The target was an organic solvent tolerance-like N-terminal domain-containing protein from Nitrospirota. Its site consisted mainly of beta strands and adjoining loops, where a 73-residue minibinder paired its third and fourth strands with the target's backbone. All structures and binding effects were predicted by computation, and none was measured experimentally.

Target sequence: MSRRSFRNSVLILIAVFLAGAATGPNKPALKEREPVVITSKRMTAEKLGDKVMFFEDVMLKKEDMTLYSDQLIVFYDAPTKGVKEIEALGNVVVRREGRVALANRALYYSREEKIVLTGDARIVENENQLGGDRITLYLRDDRSVVEGGRVLFYQEKSLDKKLGR

Starting binder sequence: MEFTVNGIRIKISEEGGKIPSVEIESEDADKTNRYYLALAEDDSFYIRVAAPDDDKAVTVKFDDLGIVVTVEE

Co-folded model of the target and the binder:
Amino acid sequence: MSRRSFRNSVLILIAVFLAGAATGPNKPALKEREPVVITSKRMTAEKLGDKVMFFEDVMLKKEDMTLYSDQLIVFYDAPTKGVKEIEALGNVVVRREGRVALANRALYYSREEKIVLTGDARIVENENQLGGDRITLYLRDDRSVVEGGRVLFYQEKSLDKKLGR
Amino acid sequence: MEFTVNGIRIKISEEGGKIPSVEIESEDADKTNRYYLALAEDDSFYIRVAAPDDDKAVTVKFDDLGIVVTVEE
Repeated sequence: MSRRSFRNSVLILIAVFLAGAATGPNKPALKEREPVVITSKRMTAEKLGDKVMFFEDVMLKKEDMTLYSDQLIVFYDAPTKGVKEIEALGNVVVRREGRVALANRALYYSREEKIVLTGDARIVENENQLGGDRITLYLRDDRSVVEGGRVLFYQEKSLDKKLGR
Repeated sequence: MEFTVNGIRIKISEEGGKIPSVEIESEDADKTNRYYLALAEDDSFYIRVAAPDDDKAVTVKFDDLGIVVTVEE
């Protein structure tokens, strides 16, 4: 049928209500793990899409991990109603437990609990630096795998200042 | 369509038969919003959005009828 139904039915249902009824004690379902919190200036999503995009000053925080990037894309898995993958693009910085990883791109796989870093990928821990074509961070057991080369050198203090934490 | 609630600017597009979409930003262009993705086991997709200066959240949900915006008090 035509767009007439779309205009009238789909446009907007704004309920300005009793959100207070839902503001009681924390819901059990949301307590399973600390939530993923993203901050950014702009977010976009489409009804039939399986993704939500975040732009400008993007930061993602999950448990003890913080990620920064220029853009972030969250892919949902409709059957499970959960996050399937998260892609971070541009000037990627991942921080966790005194370790810093840098790349042009990162892809987080929810099911495997791993992050794959590519594009000038490097990982810094204390004063050691290790780079490669691809770095995989396995979050469950704190293991890192570097593929395609390795560069080791002392990191100067200026790296932290340069990253603008 | 565009409206602002709790410091959050929300733009909803359904023009020209396009797929319904939403764009969310802070009313203050220099500030970021907080987006919460730890969704309940509900059958629906949810995003909770809060401005940096406000604890009240806005929930955006997609359902069979369209895009539903719920304002928390």

## Mutant 1: Y36V and D54E

Y36V replaced a binder tyrosine resting on target Val37, and D54E lengthened a loop residue with no lasting target contact. The variant's predicted engagement with the target intensified, and it became the parent sequence. Binder Val36 lay against target Pro35, while binder Arg34 took over Val37. Valine's preference for strands may have helped, though neither mutation was tested alone.

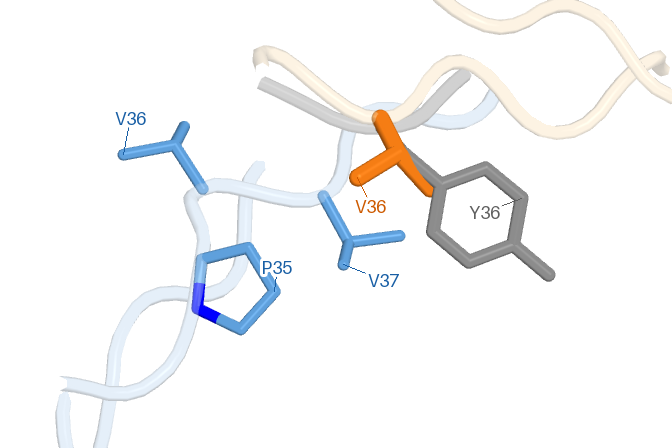
Y36V beside target Pro35, Val36 and Val37, with the old side chain gray, the new one orange and target residues blue. The close-ups each come from a single predicted structure, whose polar contacts are dashed; the description keeps to bonds found in a majority of the models.

## Mutant 2: L39K and A40G

On the binder's fourth strand, Leu39 had grazed target Gly82 and Val83, while Ala40 had no regular partner. The computed consequence of L39K and A40G for complex formation was a gain, and both were kept. Neither new residue held a target contact, but the binder shifted, bringing its Tyr35, Phe45 and Phe62 against target Thr39, Gly82 and Lys51, respectively. The benefit was probably indirect.

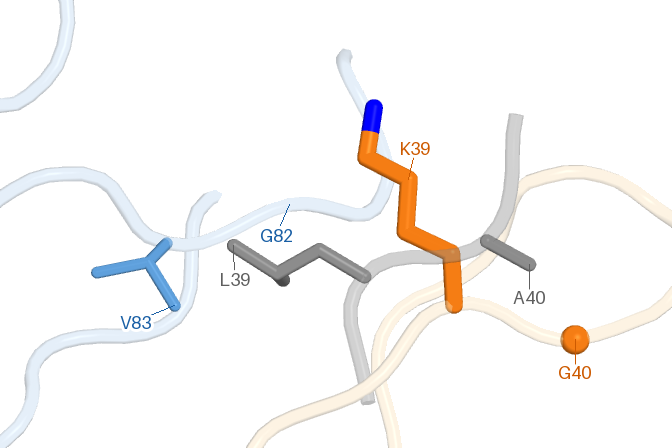
L39K and A40G near target Gly82 and Val83.

## Mutant 3: P20V and L37W

Binder Pro20 had shared a backbone hydrogen bond with target Lys47; binder Leu37 had paired with target Val36 and nestled against it, Ile38 and Val74. In the parent sequence, P20V with L37W seemed unfavorable to predicted binding and was not retained. Both backbone bonds survived, but the tryptophan left Ile38 and reached target Val52, Phe54 and Val83. Its bulk may have fitted poorly despite the wider reach.

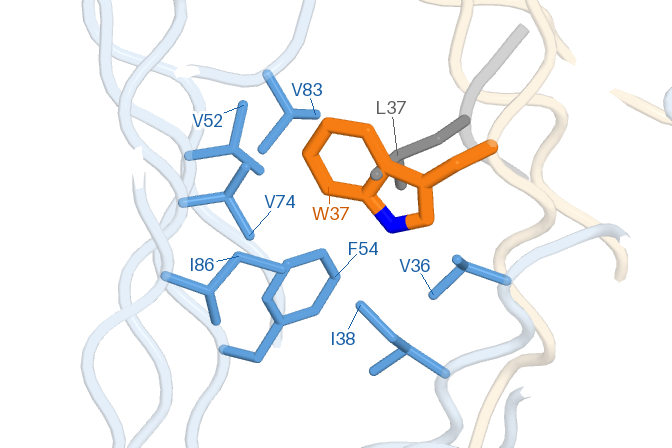
L37W among target Val36, Ile38, Val52, Phe54, Val74 and Val83.

## Mutant 4: R9T and R34E

These mutations removed two binder arginines: Arg9, without a stable target contact, and Arg34, which leaned on target Val37. Modelled engagement remained about steady, so the parent sequence stood. Binder Glu34 touched target Val37 and Thr39, suggesting that this uncharged patch did not require a positive partner.

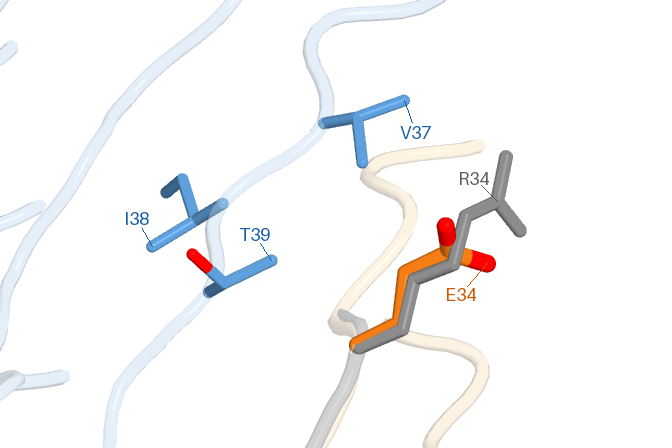
R34E opposite target Val37, Ile38 and Thr39.

## Mutant 5: P20V and D43N

P20V again replaced the proline paired with target Lys47, now alongside D43N, at a fifth-strand aspartate that brushed target Lys81. The prediction for complex formation was a gain, and both entered the parent sequence. Binder Val20 kept the backbone bond, and Asn43 only skimmed target Thr80 and Lys81, so the contacts offered little explanation. The result did make L37W the likelier liability in mutant 3.

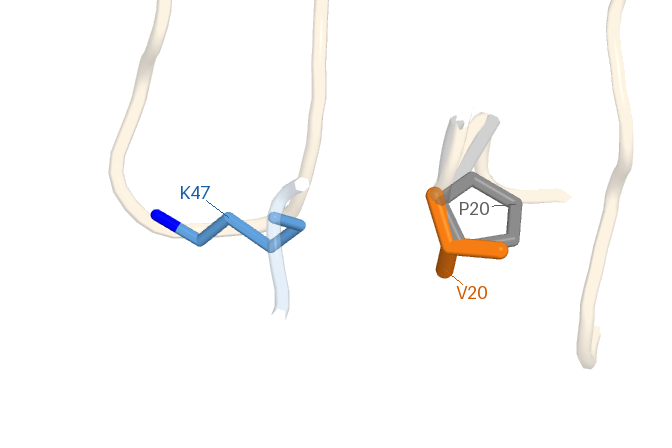
P20V beside target Lys47.

## Mutant 6: Y35R and D64E

Binder Tyr35 had paired with the backbone of target Ile38 and covered Ile38, Ser40, Met43 and Phe54; the binder's loop residue Asp64 scarcely reached target Lys47. Y35R with D64E appeared highly unfavorable to predicted binding and was dropped. Binder Arg35 lost the pairing and merely grazed target Val37 and Ile38, while Glu64 stayed peripheral. A flexible, charged side chain probably suited this largely hydrophobic patch poorly.

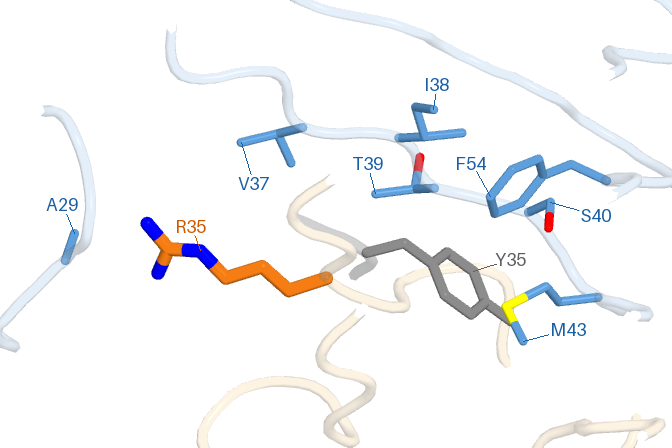
Y35R with target Val37, Ile38, Ser40, Met43 and Phe54.

## Mutant 7: L37F and F62W

L37F enlarged the leucine lying on target Val36, Ile38 and Val74. F62W enlarged a sixth-strand ring spanning target Ala45, Glu46, Lys47, Asp50, Lys51, Val52 and Tyr76. Predicted engagement faded sharply, and neither was kept. Binder Phe37 exchanged target Val36 packing for Phe54, and Trp62 retained only Ala45, Lys47 and Val52. The binder shifted, and its Ser44 and Phase-adjacent contacts with target Lys81, including the Phe45 backbone bond, disappeared. One or both larger side chains may have crowded the interface.

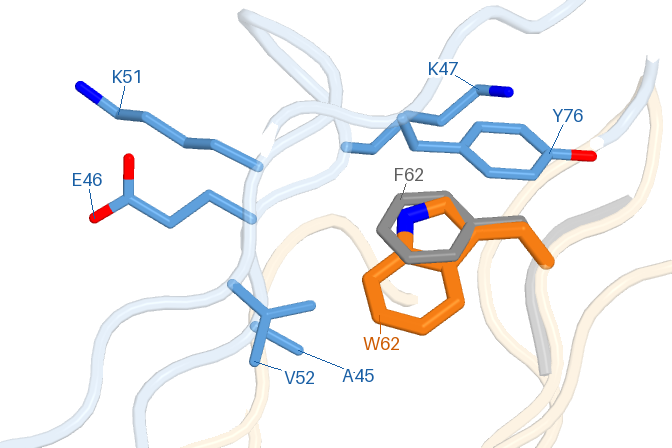
F62W among target Ala45, Glu46, Lys47, Lys51, Val52 and Tyr76.

## Mutant 8: I24L and N33M

Binder Ile24 had paired with and rested on target Met43, while binder Asn33 bonded to the backbone of target Ser40. I24L with N33M made essentially no difference to computed complex formation, leaving the parent sequence unchanged. Those contacts persisted; binder Tyr35 added hydrogen bonds to Ser40, and binder Thr32 left target Lys41. Leucine apparently supplied a comparable hydrophobic partner for Met43.

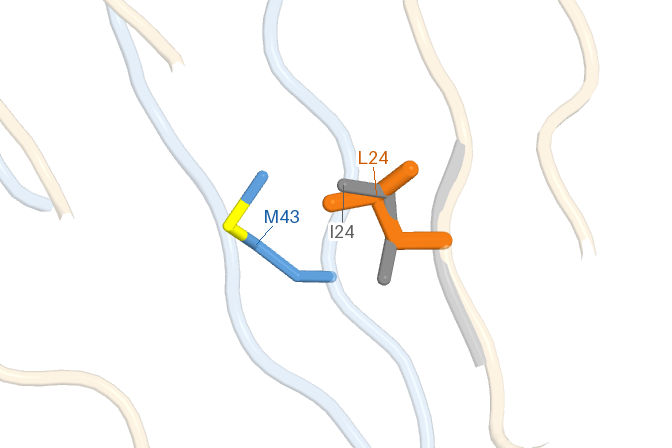
I24L beside target Met43.

## Mutant 9: S21Y and K31E

Binder Ser21 had lightly touched target Ala45 and Glu46, as binder Lys31 had target Lys41. Placed in the parent sequence, S21Y and K31E seemed inconsequential for predicted binding and were not adopted. The tyrosine lay across target Thr44 and Glu46, but binder Glu23 lost its salt bridge to target Arg42. These changes may have offset each other.

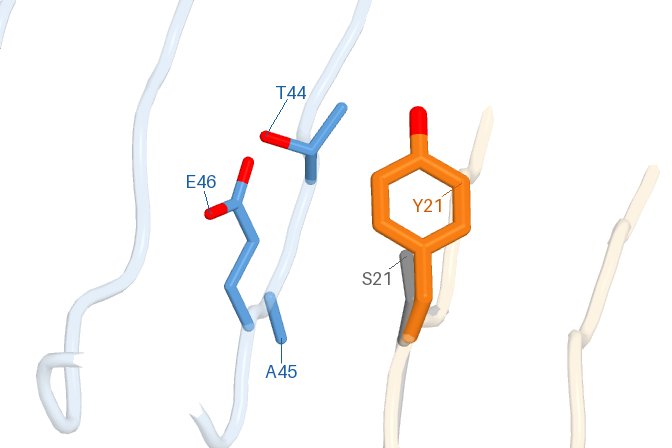
S21Y opposite target Thr44, Ala45 and Glu46.

## Mutant 10: Y35F and F62L

Y35F removed the hydroxyl from the ring on target Ile38, Ser40, Met43 and Phe54, and F62L replaced the ring spread around target Ala45, Lys47, Val52 and Tyr76. The variant's engagement was predicted to fade, and it was set aside. Binder Phe35 preserved the tyrosine's contacts, whereas Leu62 reached only Tyr76, and the fifth strand lost its hold on target Lys81. Reduced packing at position 62 was the likelier cause.

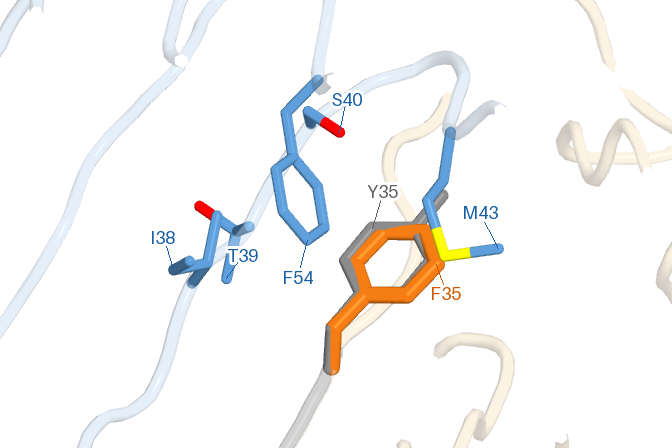
Y35F with target Ile38, Ser40, Met43 and Phe54.

## Mutant 11: Y35R and S44Y

Y35R again removed the ring over target Ile38, Met43 and Phe54, while S44Y replaced a serine against target Lys81. The computed consequence for complex formation was a large loss, and the parent sequence stayed. Binder Tyr44 still met Lys81. In a shifted pose, Arg35 kept its backbone pairing, hydrogen-bonded to target Ser40 and touched Met43 and Phe54. Polar bonds perhaps could not replace aromatic packing, although S44Y may also have contributed.

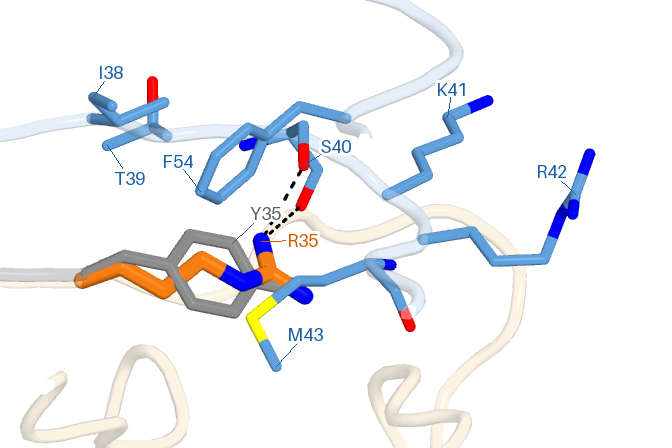
Y35R near target Ile38 through Met43, and Phe54.

## Mutant 12: V22R and N33S

Binder Val22 and Asn33 had formed backbone hydrogen bonds with target Ala45 and Ser40, respectively. V22R with N33S looked strongly unfavorable to modelled binding and was discarded. Both bonds remained, binder Arg34 gained target Thr39, and binder Phe62 lost target Lys51. Such small changes did not explain the result, though a long, charged arginine may have been hard to accommodate opposite Ala45.

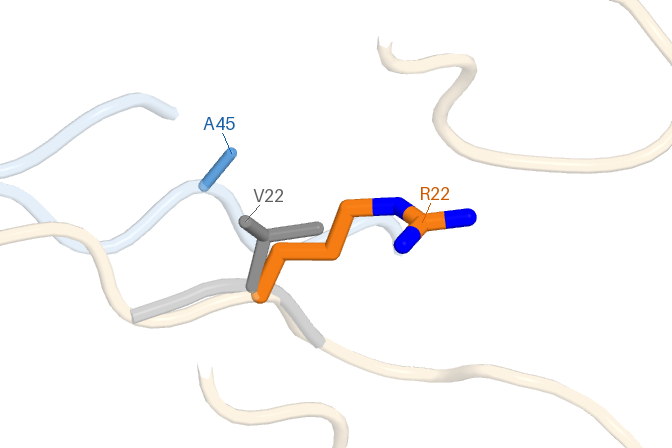
V22R opposite target Ala45.

## Mutant 13: N33G and S44V

N33G stripped the side chain from the residue paired with target Ser40, and S44V altered the serine against target Lys81. Predicted engagement fell steeply, so neither was carried forward. Both contacts survived, although binder Tyr35 no longer rested on Ser40. Glycine may have loosened the fourth strand, but its effect could not be separated from the valine's.

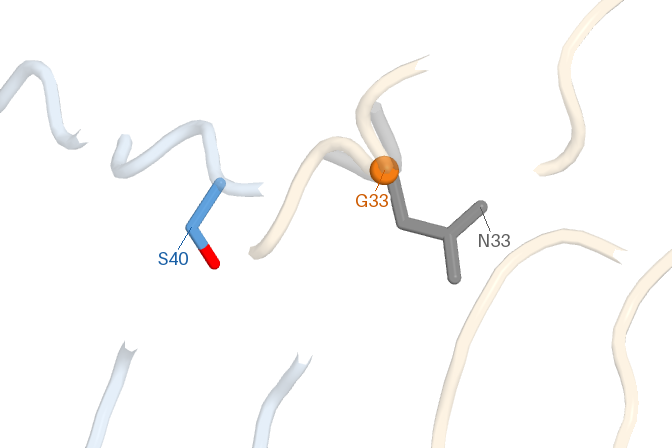
N33G beside target Ser40.

## Mutant 14: I24Q and R34V

Binder Ile24 had lain on target Met43, and binder Arg34 on target Val37. For complex formation, I24Q with R34V meant a predicted loss, and the parent sequence was retained. Binder Gln24 kept its backbone bond without the packing, Val34 only brushed target Val37 through Thr39, and binder Glu23 lost its salt bridge to target Arg42. Since leucine had been tolerated at position 24, glutamine's polarity was a plausible cause.

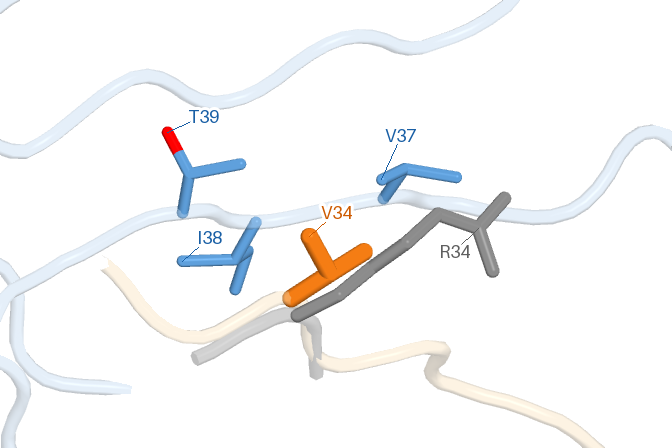
R34V opposite target Val37, Ile38 and Thr39.

## Mutant 15: E23D and Y35R

E23D shortened the glutamate bridging to target Arg42, and Y35R replaced the tyrosine on target Ile38, Ser40, Met43 and Phe54. Together they appeared very unfavorable to predicted binding and were not kept. Binder Asp23 hydrogen-bonded to target Thr44 instead, and Arg35 hardly reached target Ile38 and Thr39. Y35R had now fared badly with three different companions, suggesting it was the shared cause.

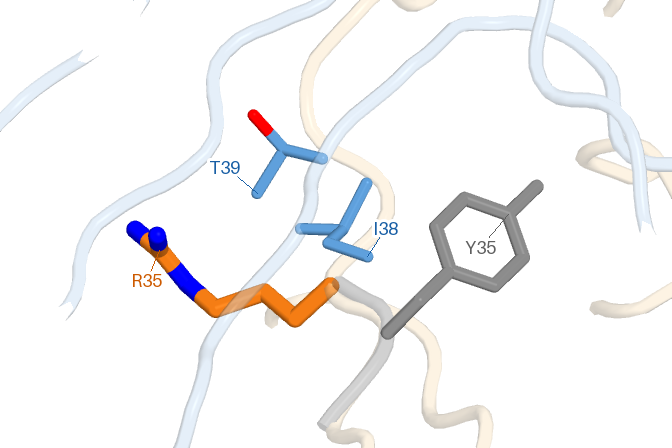
Y35R near target Ile38 and Thr39.

## Mutant 16: S21I and Y35W

S21I replaced the serine skimming target Ala45 and Glu46, while Y35W enlarged the ring on target Ile38, Ser40, Met43 and Phe54. Modelled engagement faded greatly, and the parent sequence stood. Binder Ile21 rested on Glu46. The tryptophan kept most of the tyrosine's partners, added target Thr39 and Arg42, and hydrogen-bonded to Ser40. These contacts did not account for the loss; strain from the larger ring was one possibility.

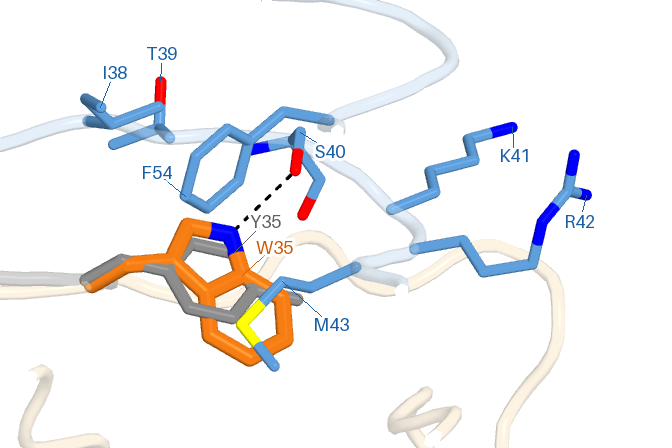
Y35W with target Ile38 through Met43, and Phe54.

## The resulting design

Mutant 5 was the best overall, with predicted binding far better than that of the starting design. It carried P20V, Y36V, L39K, A40G, D43N and D54E.

Final binder sequence: MEFTVNGIRIKISEEGGKIVSVEIESEDADKTNRYVLAKGEDNSFYIRVAAPDEDKAVTVKFDDLGIVVTVEE

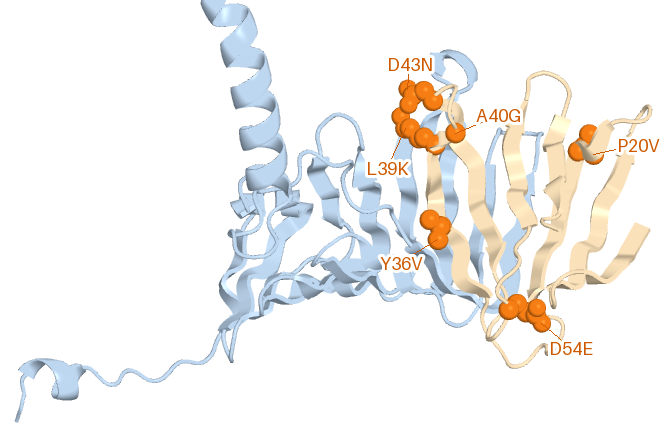
The whole final complex, with the target pale blue, the binder pale orange and side chains that differed from the start as orange spheres.

The predictions favored a binder built on backbone pairing: its positions 20, 22 and 24 with target Lys47, Ala45 and Met43; 33, 35 and 37 with target Ser40, Ile38 and Val36; and 45 with target Lys81. Gains came from peripheral mutations that left the central side chains intact. Because mutations came in pairs, individual preferences remained inferences.

On the binder, the models favored tyrosine, or possibly phenylalanine, at 35 over target Ile38, Met43 and Phe54; leucine at 37 against target Val36, Ile38 and Val74; and phenylalanine at 62 among target Ala45, Lys47, Val52 and Tyr76. They also favored valine at 22, isoleucine or leucine at 24, asparagine or methionine at 33, and serine at 44. Arginine at 22 or 35, tryptophan at 35, aromatic rings at 37, a larger or smaller residue at 62, glutamine at 24, and glycine or serine at 33 all accompanied weaker predicted binding and were the main choices to avoid.